# Single mutations in a nanobody designed against a Flammeovirgaceae ABC transporter ATPase

## The starting design

The starting design is a 122-residue nanobody modelled against a helical face of an ABC transporter ATPase from Flammeovirgaceae. The target sequence may represent only one domain of that protein. All structures here are computed, and each gain or loss reflects a prediction about the interface, with no affinity measured.

Target sequence: MYTNFSELPSNSRVWIYQAARVLTEEEIKKVEDWLTYFISTWQSHGSNLCGSFQILYRRFIVLGVDTTNNLPSGCSIDSSVAALKEIENGLGVSLFERTQIPFLEEGGKVTTVNLSEIKQKVESGVINPQSLTFNNLIDTKEKLDNEWLTCAGDTWLSRYFKKSVA

Starting nanobody: DVQLVESGGGSVQAGGSLRLSCAASGRTDEIADMAWFRQAPGKEREFVVAIDLTDGSTSYADSVKGRFTISVDNAKDTVYLQMNSLKPEDTAVYYCAAAPRFSSYLDSSLYWGLGTQVTVSS

The two are predicted to dock like this:
Amino acid sequence: MYTNFSELPSNSRVWIYQAARVLTEEEIKKVEDWLTYFISTWQSHGSNLCGSFQILYRRFIVLGVDTTNNLPSGCSIDSSVAALKEIENGLGVSLFERTQIPFLEEGGKVTTVNLSEIKQKVESGVINPQSLTFNNLIDTKEKLDNEWLTCAGDTWLSRYFKKSVA
Amino acid sequence: DVQLVESGGGSVQAGGSLRLSCAASGRTDEIADMAWFRQAPGKEREFVVAIDLTDGSTSYADSVKGRFTISVDNAKDTVYLQMNSLKPEDTAVYYCAAAPRFSSYLDSSLYWGLGTQVTVSS
């Protein structure tokens, strides 16, 4: 059962997927229409899931499920991953990108830095502990609202900023 | 393109039965799912039932489980909705829908029929 994302309770389960590039408006419209259909038919334990999605910054696909009356099962999660893989294959764009690290810059644009370049960008001062990044590992709508966009120093990236002071 | 034509709608008293049909024509070999949705006056369109044409698995809305049954013919180009124990709240326009796999969707569209009216009087 599809619902508006804003109508999901704060404790709703979420998953965040990252595209390897910014999606075009045409691609976004196709994904939105198709995901609306998928979520309308999406079930767990023989009953409908109450779910939604968002596409943020033309790059992040967020799936959400209201867990009040029906919990996602392993099979229902597998079907959602299969749906994302179909989108990935159709677009020719990875949705499970893990080597392009996203940052929110002034003006509200999302840029990415390849994982192999992170150390260099930290050494040059382009990336610092106050740089805004995204924690795609959060798992609830409340955390999406409050903890998804966060300082790099509060993420796994902190390993690049730790220095001993003698 | 795919064309969907619904039939079998009508009026029936509560407790009665109706059977809806949806015939698909055109590029039907790329359709992965067929489904029924319904829309009552002043309400949003809601899911009723779907069938995956690849493996025959079905999904039913909670409000129709045990009363409605979806089936498909051997050619997989016509789906049927058997509606038993009908209630006044089942009154709606029933729409047939078809969805290709996403990889095919980029060259096509989601398909919707024009709908067939079902009226259940108390």
């Amino acid at each position: 059962m599809y619902t508006n994302f804003s109508e999901l309770p704060s404790n709703s389960r979420v998953w965040i997927y990252q595209a390897a590039r910014v999606l075009t408006e045409e691609e976004i419209k196709k994904v939105e229409d198709w995901l609306t259909y998928f979520i309308s038919t999406w079930q767990s334990h023989g009953s409908n899931l109450c779910g939604s999605f968002q596409i943020l910054y033309r790059r992040f696909i967020v799936l959400g499920v209201d867990t009040t009356n029906n919990l996602p099962s392993g099979c229902s999660i597998d079907s959602s991953v299969a749906a994302l893989k179909e989108i990935e294959n159709g677009l020719g764009v990875s949705l499970f990108e893990r080597t392009q690290i996203p940052f929110l810059e002034e003006g509200g644009k999302v840029t990415t830095v390849n994982l192999s370049e992170i150390k260099q960008k930290v050494e040059s001062g382009v990336i610092n502990p106050q740089s805004l990044t995204f924690n795609n590992l959060i798992d609830t709508k409340e955390k999406l609202d409050n903890e998804w966009l966060t300082c790099a120093g509060d993420t796994w990236l902190s390993r690049y900023f730790k220095k001993s002071v003698a | 393109d795919v064309q969907l034509v619904e039939s079998g709608g009508g009026s029936v008293q509560a407790g009665g039965s109706l059977r809806l049909s949806c015939a698909a024509s055109g590029r039907t070999d790329e359709i992965a799912d067929m489904a029924w949705f319904r829309q009552a006056p002043g309400k949003e369109r809601e899911f009723v039932v779907a069938i995956d044409l690849t493996d025959g698995s079905t999904s039913y809305a909670d409000s129709v489980k045990g009363r409605f049954t979806i089936s498909v013919d051997n050619a997989k180009d016509t789906v049927y909705l058997q509606m038993n124990s009908l209630k006044p709240e089942d009154t709606a326009v029933y729409y047939c829908a078809a969805a290709p796999r996403f990889s095919s969707y980029l060259d096509s569209s989601l398909y919707w029929g024009l709908g067939t009216q079902v009226t259940v009087s108390s």

Residues are numbered sequentially along each chain, without an antibody numbering scheme. The nanobody's CDR3 loop lies against target residues from K30 to Y37 and from E86 to L91. Its CDR1 residues D33 and A35 also meet target Y37, while CDR2 and the framework reach along the target from Y37 to G46. Each mutant adds one mutation to the best design so far and is compared with that design.

## L106S

The first mutation puts serine in place of CDR3 residue L106, which rests against target K30, G90 and L91. The result is a large predicted loss, and the mutant has no reliable placement on the target. Leucine can cover both target L91 and the hydrocarbon stem of K30, whereas a short, polar serine would probably leave them exposed. The starting design stays in place.

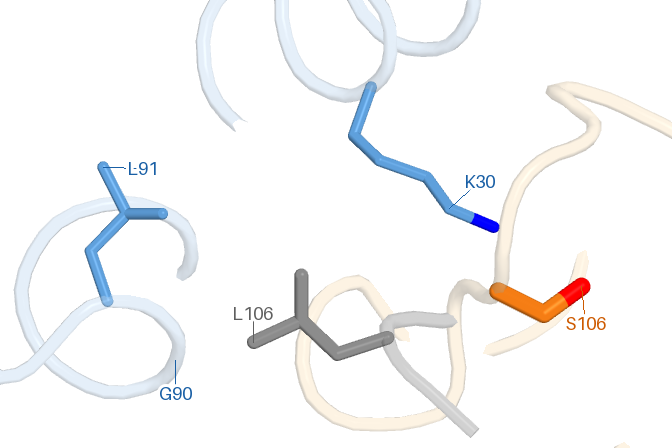
L106S is overlaid on the earlier design's pose, with the old side chain in gray, the new one in orange and target K30, G90 and L91 in blue. The close-ups each come from a single predicted structure, whose polar contacts are dashed; the discussion ignores those that don't recur across predictions.

## S109P

Nanobody S109, also in CDR3, has no consistent contact with the target. Changing it to proline brings a large predicted loss, with no dependable binding pose, so serine is retained. Lost side-chain contacts cannot explain this. Proline restricts the backbone and removes its amide hydrogen, which may disturb a stretch where the neighboring S108 and L110 both meet the target.

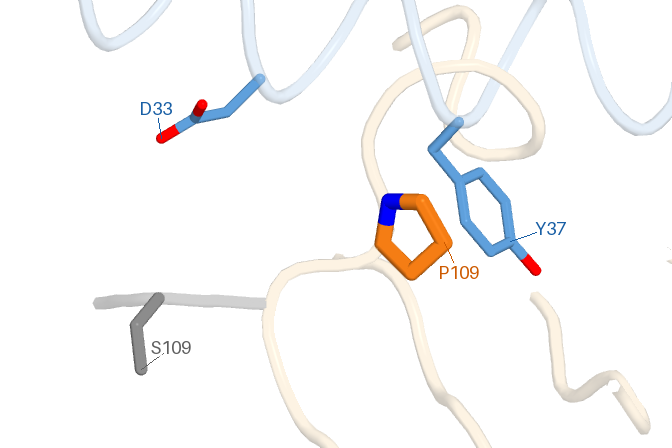
S109P is superimposed on the earlier pose beside target D33 and Y37.

## S59T

In CDR2, S59 lies against target Q43, and threonine adds a methyl group while preserving the hydroxyl. This mutant shows a predicted loss and is set aside. Its position on the target is uncertain, so no new contacts can be assigned. One possibility is that the added bulk fits poorly next to the target's loop.

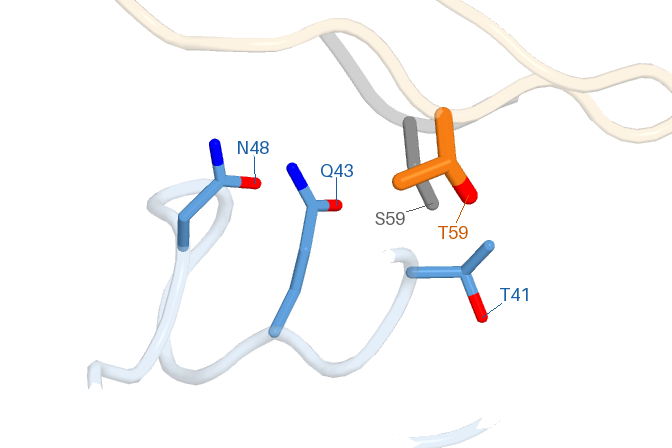
S59T is shown with target T41, Q43 and N48.

## F102L

CDR3 residue F102 sits between two target helices, touching K30, V31, W34, E86, I87, G90 and L91, and its backbone hydrogen-bonds to E86. Substituting leucine causes a large predicted loss. The model no longer places the nanobody with confidence, and the mutation is dropped. Leucine is hydrophobic too, but it probably cannot fill this pocket or meet target W34 as a flat aromatic ring does.

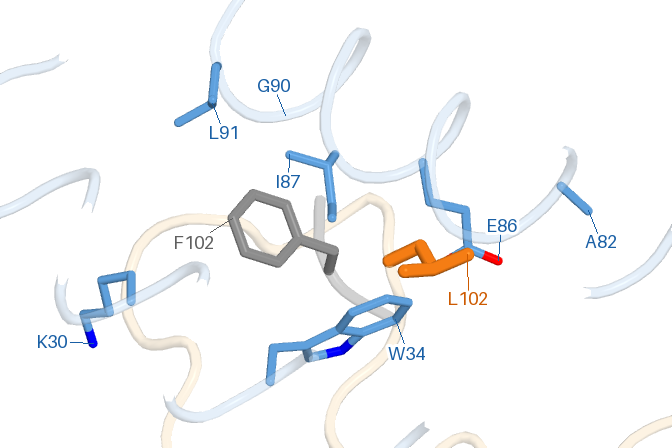
F102L is overlaid on the earlier pose among target K30, W34, A82, E86, I87, G90 and L91.

## R101H

Histidine replaces CDR3 residue R101, which lies against target E86 and forms a salt bridge with it. A large predicted loss follows, leaving the pose unresolved. Histidine is shorter than arginine and mostly uncharged at neutral pH, so it is unlikely to sustain the pairing with glutamate. Arginine stays.

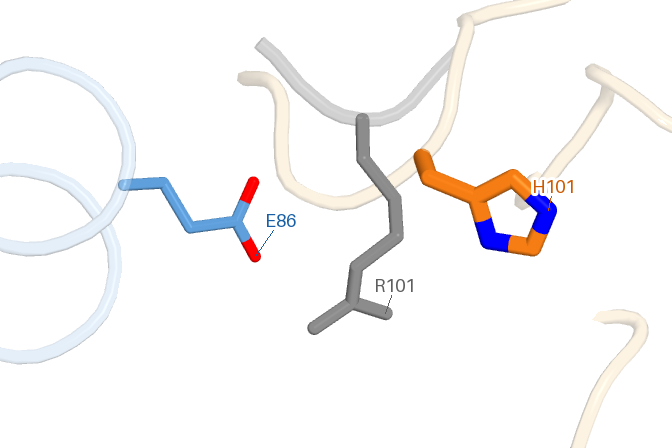
R101H is superimposed on the earlier pose next to target E86.

## F102Y

Tyrosine adds a hydroxyl to the ring of F102, the nanobody residue enclosed by target V31, W34, I87, L91 and their neighbors. The predicted loss is large, and no trustworthy pose emerges. An aromatic ring alone therefore seems insufficient. The hydroxyl needs both room and a hydrogen-bond partner, and this largely nonpolar pocket may offer neither. The mutation is not kept.

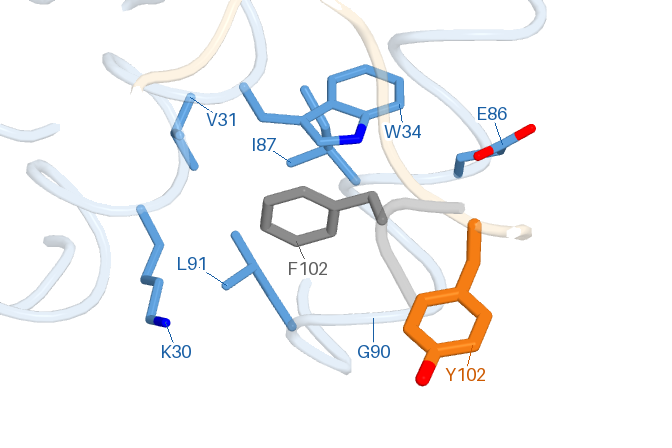
F102Y is laid over the earlier pose with target K30, V31, W34, E86, I87, G90 and L91.

## F102K

Lysine puts a flexible, positively charged chain where the F102 ring lies between the target helices. This mutant also suffers a large predicted loss and cannot be positioned reliably. Although target E86 is nearby, burying a charge among nonpolar side chains is likely to be costly. Together with leucine and tyrosine, the result suggests that the pocket selects for both the shape and the hydrophobicity of phenylalanine, which is retained.

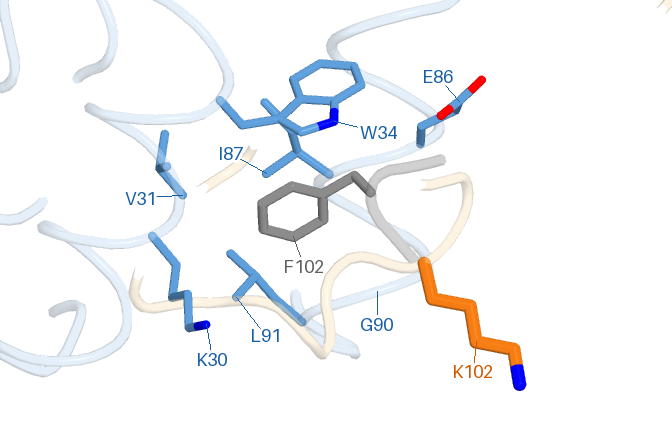
F102K is overlaid on the earlier pose amid target K30, V31, W34, E86, I87, G90 and L91.

## S59H

This mutation places a histidine ring at nanobody S59, where serine touches target Q43. The outcome is a predicted loss, with the binding pose in doubt, and serine remains. Threonine and histidine can both form hydrogen bonds, yet both are larger than serine. Limited space is thus a plausible shared explanation, though neither mutant provides firm contacts to confirm it.

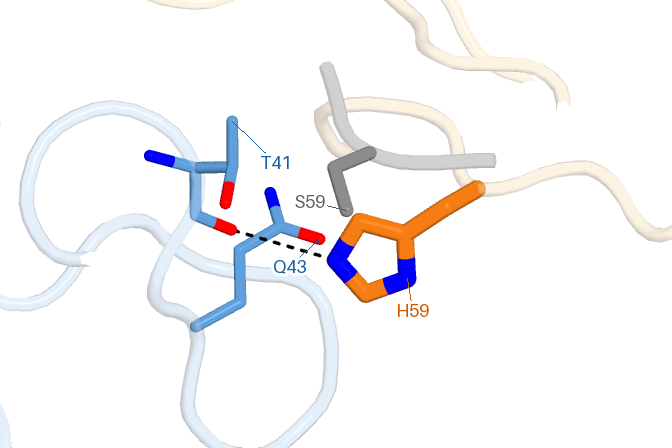
S59H appears alongside target T41 and Q43.

## R101G

Glycine removes the whole side chain of nanobody R101, the salt-bridge partner of target E86. The mutant registers a large predicted loss and has no credible pose, so it is discarded. As with histidine, the missing charge pair is a likely cause. Glycine may also loosen the backbone immediately before F102.

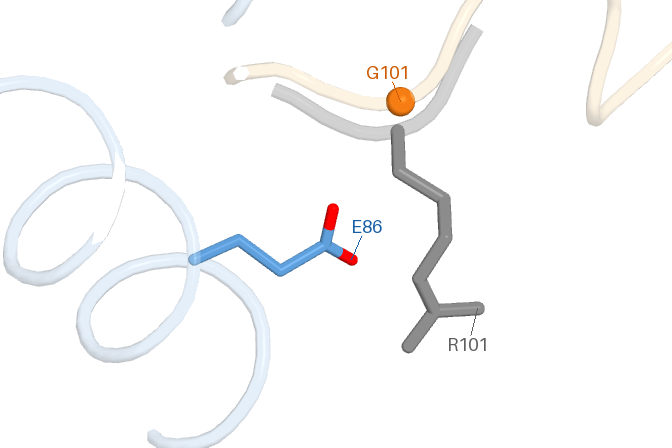
R101G is shown with target E86.

## S103L

CDR3 residue S103 only grazes target E86 and G90. Enlarging it to leucine produces a large predicted loss, and the complex cannot be modelled with confidence. Such light contact need not mean there is spare room: leucine may crowd the target helix or displace the adjacent F102, and it has no hydroxyl to offer the acidic E86. The starting design is still the best design so far.

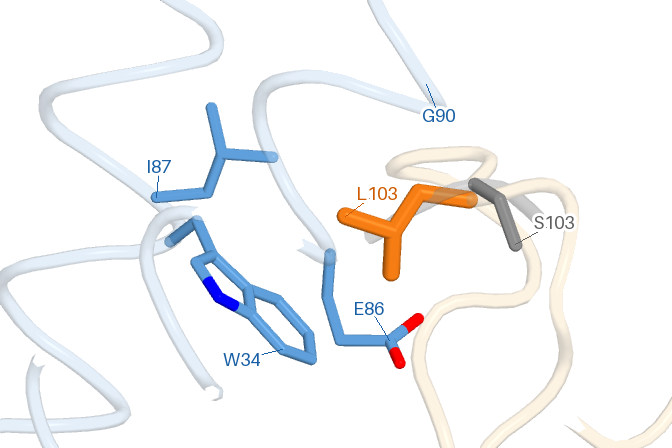
S103L is drawn with target W34, E86, I87 and G90.

## D52R

Arginine reverses the charge of CDR2 residue D52, which makes no sustained contact with the target. The mutation yields a predicted gain, and this mutant becomes the best design so far.

R52 makes no sustained contact either, but the interface changes around it. Nanobody D33 gains a hydrogen bond to target Y37, and framework residue D62 now rests against target N48 and hydrogen-bonds to its backbone. Meanwhile, nanobody A35, A50 and S59 lose their contacts with target Y37, T41 and Q43, respectively. The benefit appears indirect, perhaps arising from altered charge or loop conformation, and the contacts do not settle its cause.

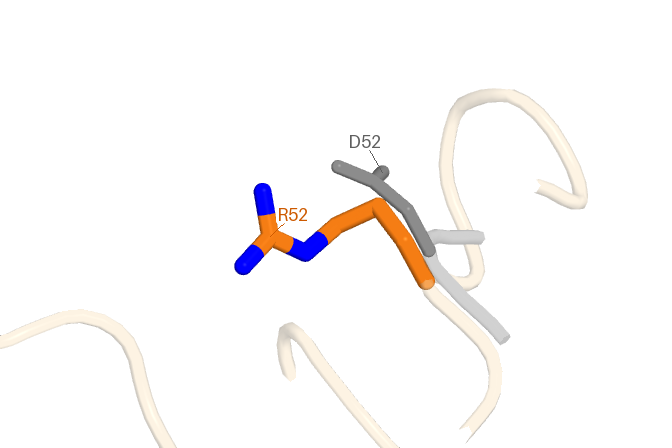
D52R is shown alone, with no target residue near enough to be drawn.

## S109P in the D52R background

Proline is introduced at nanobody position 109 again, now with R52 present and the serine still lacking a consistent target contact. The result is a predicted loss, so the design with D52R alone is kept.

P109 does rest against target D33, but the backbone hydrogen bond from nanobody P100 to target W34 disappears. This supports the inference that proline here distorts CDR3, gaining a local contact at the expense of one elsewhere in the loop.

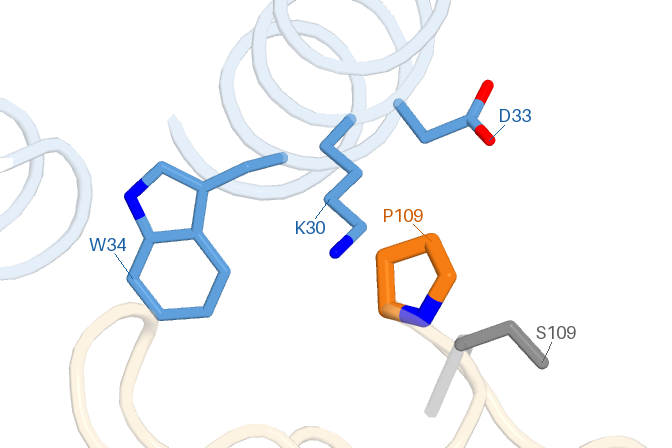
S109P is shown near target K30, D33 and W34.

## A99V

Near the start of CDR3, A99 touches target Y37, and valine enlarges it by two methyl groups. A predicted gain results, making D52R with A99V the best design so far.

V99 keeps the contact with target Y37, and nanobody A50 now meets that tyrosine as well. Farther away, nanobody Y60 loses its backbone hydrogen bond to target Q43, while D62 trades its packing against target N48 and its bond to that residue's backbone for a hydrogen bond to the side chain. Fuller nonpolar packing around the tyrosine ring is a likely source of the gain, although these rearrangements may contribute.

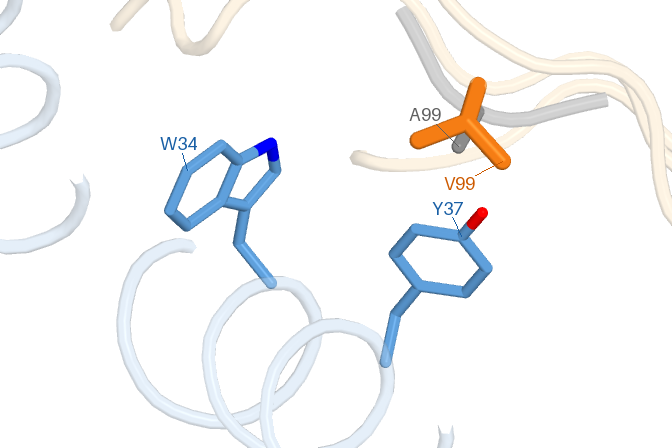
A99V is drawn beside target W34 and Y37.

## R101F

Phenylalanine replaces nanobody R101, which still lies against target E86 and forms a salt bridge with it. The mutant shows a predicted loss and is not carried forward.

F101 only brushes E86, the pose shifts, and nanobody Y60 and D62 lose the hydrogen bonds they make to target N48 in the best design so far. Histidine, glycine and phenylalanine all lack arginine's long, positively charged side chain. Their shared losses suggest that the salt bridge helps hold the nanobody in position.

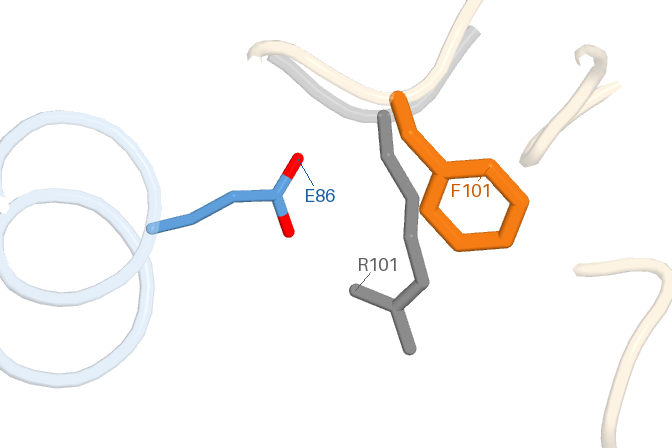
R101F is shown next to target E86.

## Y105P

CDR3 residue Y105 initially lay against target K30 and W34, but in the best design so far it has only a marginal contact with K30. Replacing it with proline gives a predicted gain, and the mutation joins D52R and A99V.

P105 has no persistent target contact of its own. However, nanobody S103 now hydrogen-bonds to target E86 through both its backbone and its side chain. Proline may favor a loop shape that presents S103 to the glutamate, at little cost because the tyrosine had largely left the interface.

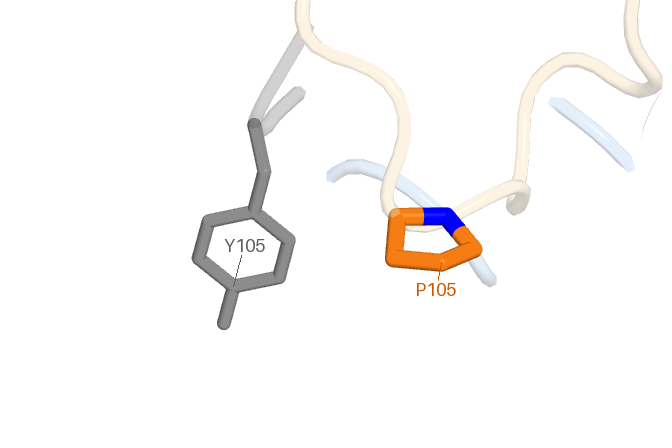
For Y105P, the old nanobody is overlaid on the new pose, with no target residue close enough to be drawn.

## A50W

Tryptophan replaces the small CDR2 residue A50, which at this stage touches target Y37. The predicted loss is large, and the mutant has no well-defined pose. Nanobody D33, F37 and V99 already gather around that tyrosine, so a bulky indole ring probably has too little room. Alanine is retained.

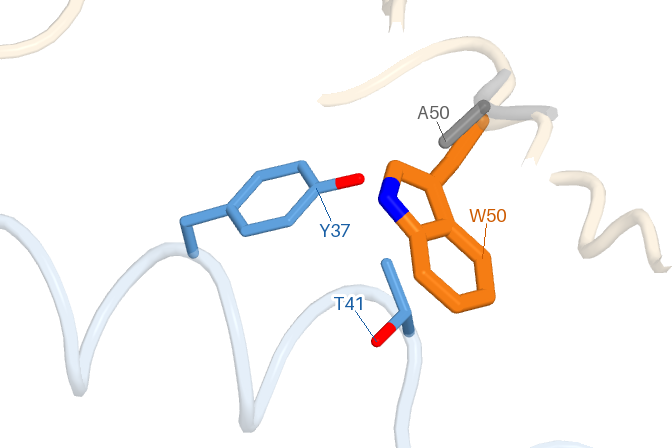
A50W is superimposed on the earlier pose near target Y37 and T41.

## The final design

The best design overall carries D52R, A99V and Y105P. It shows a large predicted gain over the starting design, and its interface is modelled with confidence.

Final nanobody: DVQLVESGGGSVQAGGSLRLSCAASGRTDEIADMAWFRQAPGKEREFVVAIRLTDGSTSYADSVKGRFTISVDNAKDTVYLQMNSLKPEDTAVYYCAAVPRFSSPLDSSLYWGLGTQVTVSS

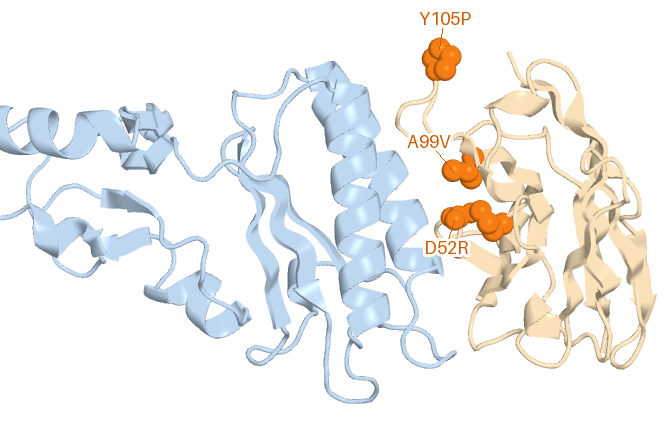
The final complex is shown with the target in pale blue, the nanobody in pale orange and the side chains that differ from the start as orange spheres.

## What the predictions favor at this target

The predictions favor phenylalanine at nanobody position 102, in the pocket lined by target V31, W34, I87 and L91. On either side, arginine at 101 supplies a salt bridge to target E86, and a small, polar serine at 103 supplies hydrogen bonds to it. Smaller, hydroxylated or charged replacements at 102, loss of the charge at 101 and leucine at 103 are all disfavored.

Target Y37 is the other focus, contacted by nanobody D33, F37, A50, V99 and L110. The predictions favor modest nonpolar bulk here, with valine at 99 and alanine rather than tryptophan at 50. Toward the edge of the site, serine is preferred to larger residues at nanobody position 59 and ends up hydrogen-bonded to the backbone of target T41. The nanobody framework extends the interface through F47 on target S40 and T41, and through Y60 and D62 on target N48.

Positions with little direct contact also matter. Arginine at nanobody position 52 and proline at 105 are favored, apparently through indirect effects, whereas proline at 109 is disfavored in both backgrounds tested. Leucine is preferred to serine at 106 in the starting design, although it is not among the final contacts. Overall, the predictions favor a closely fitted phenylalanine, polar partners for target E86 and compact packing around target Y37, with a CDR3 shape that supports them all.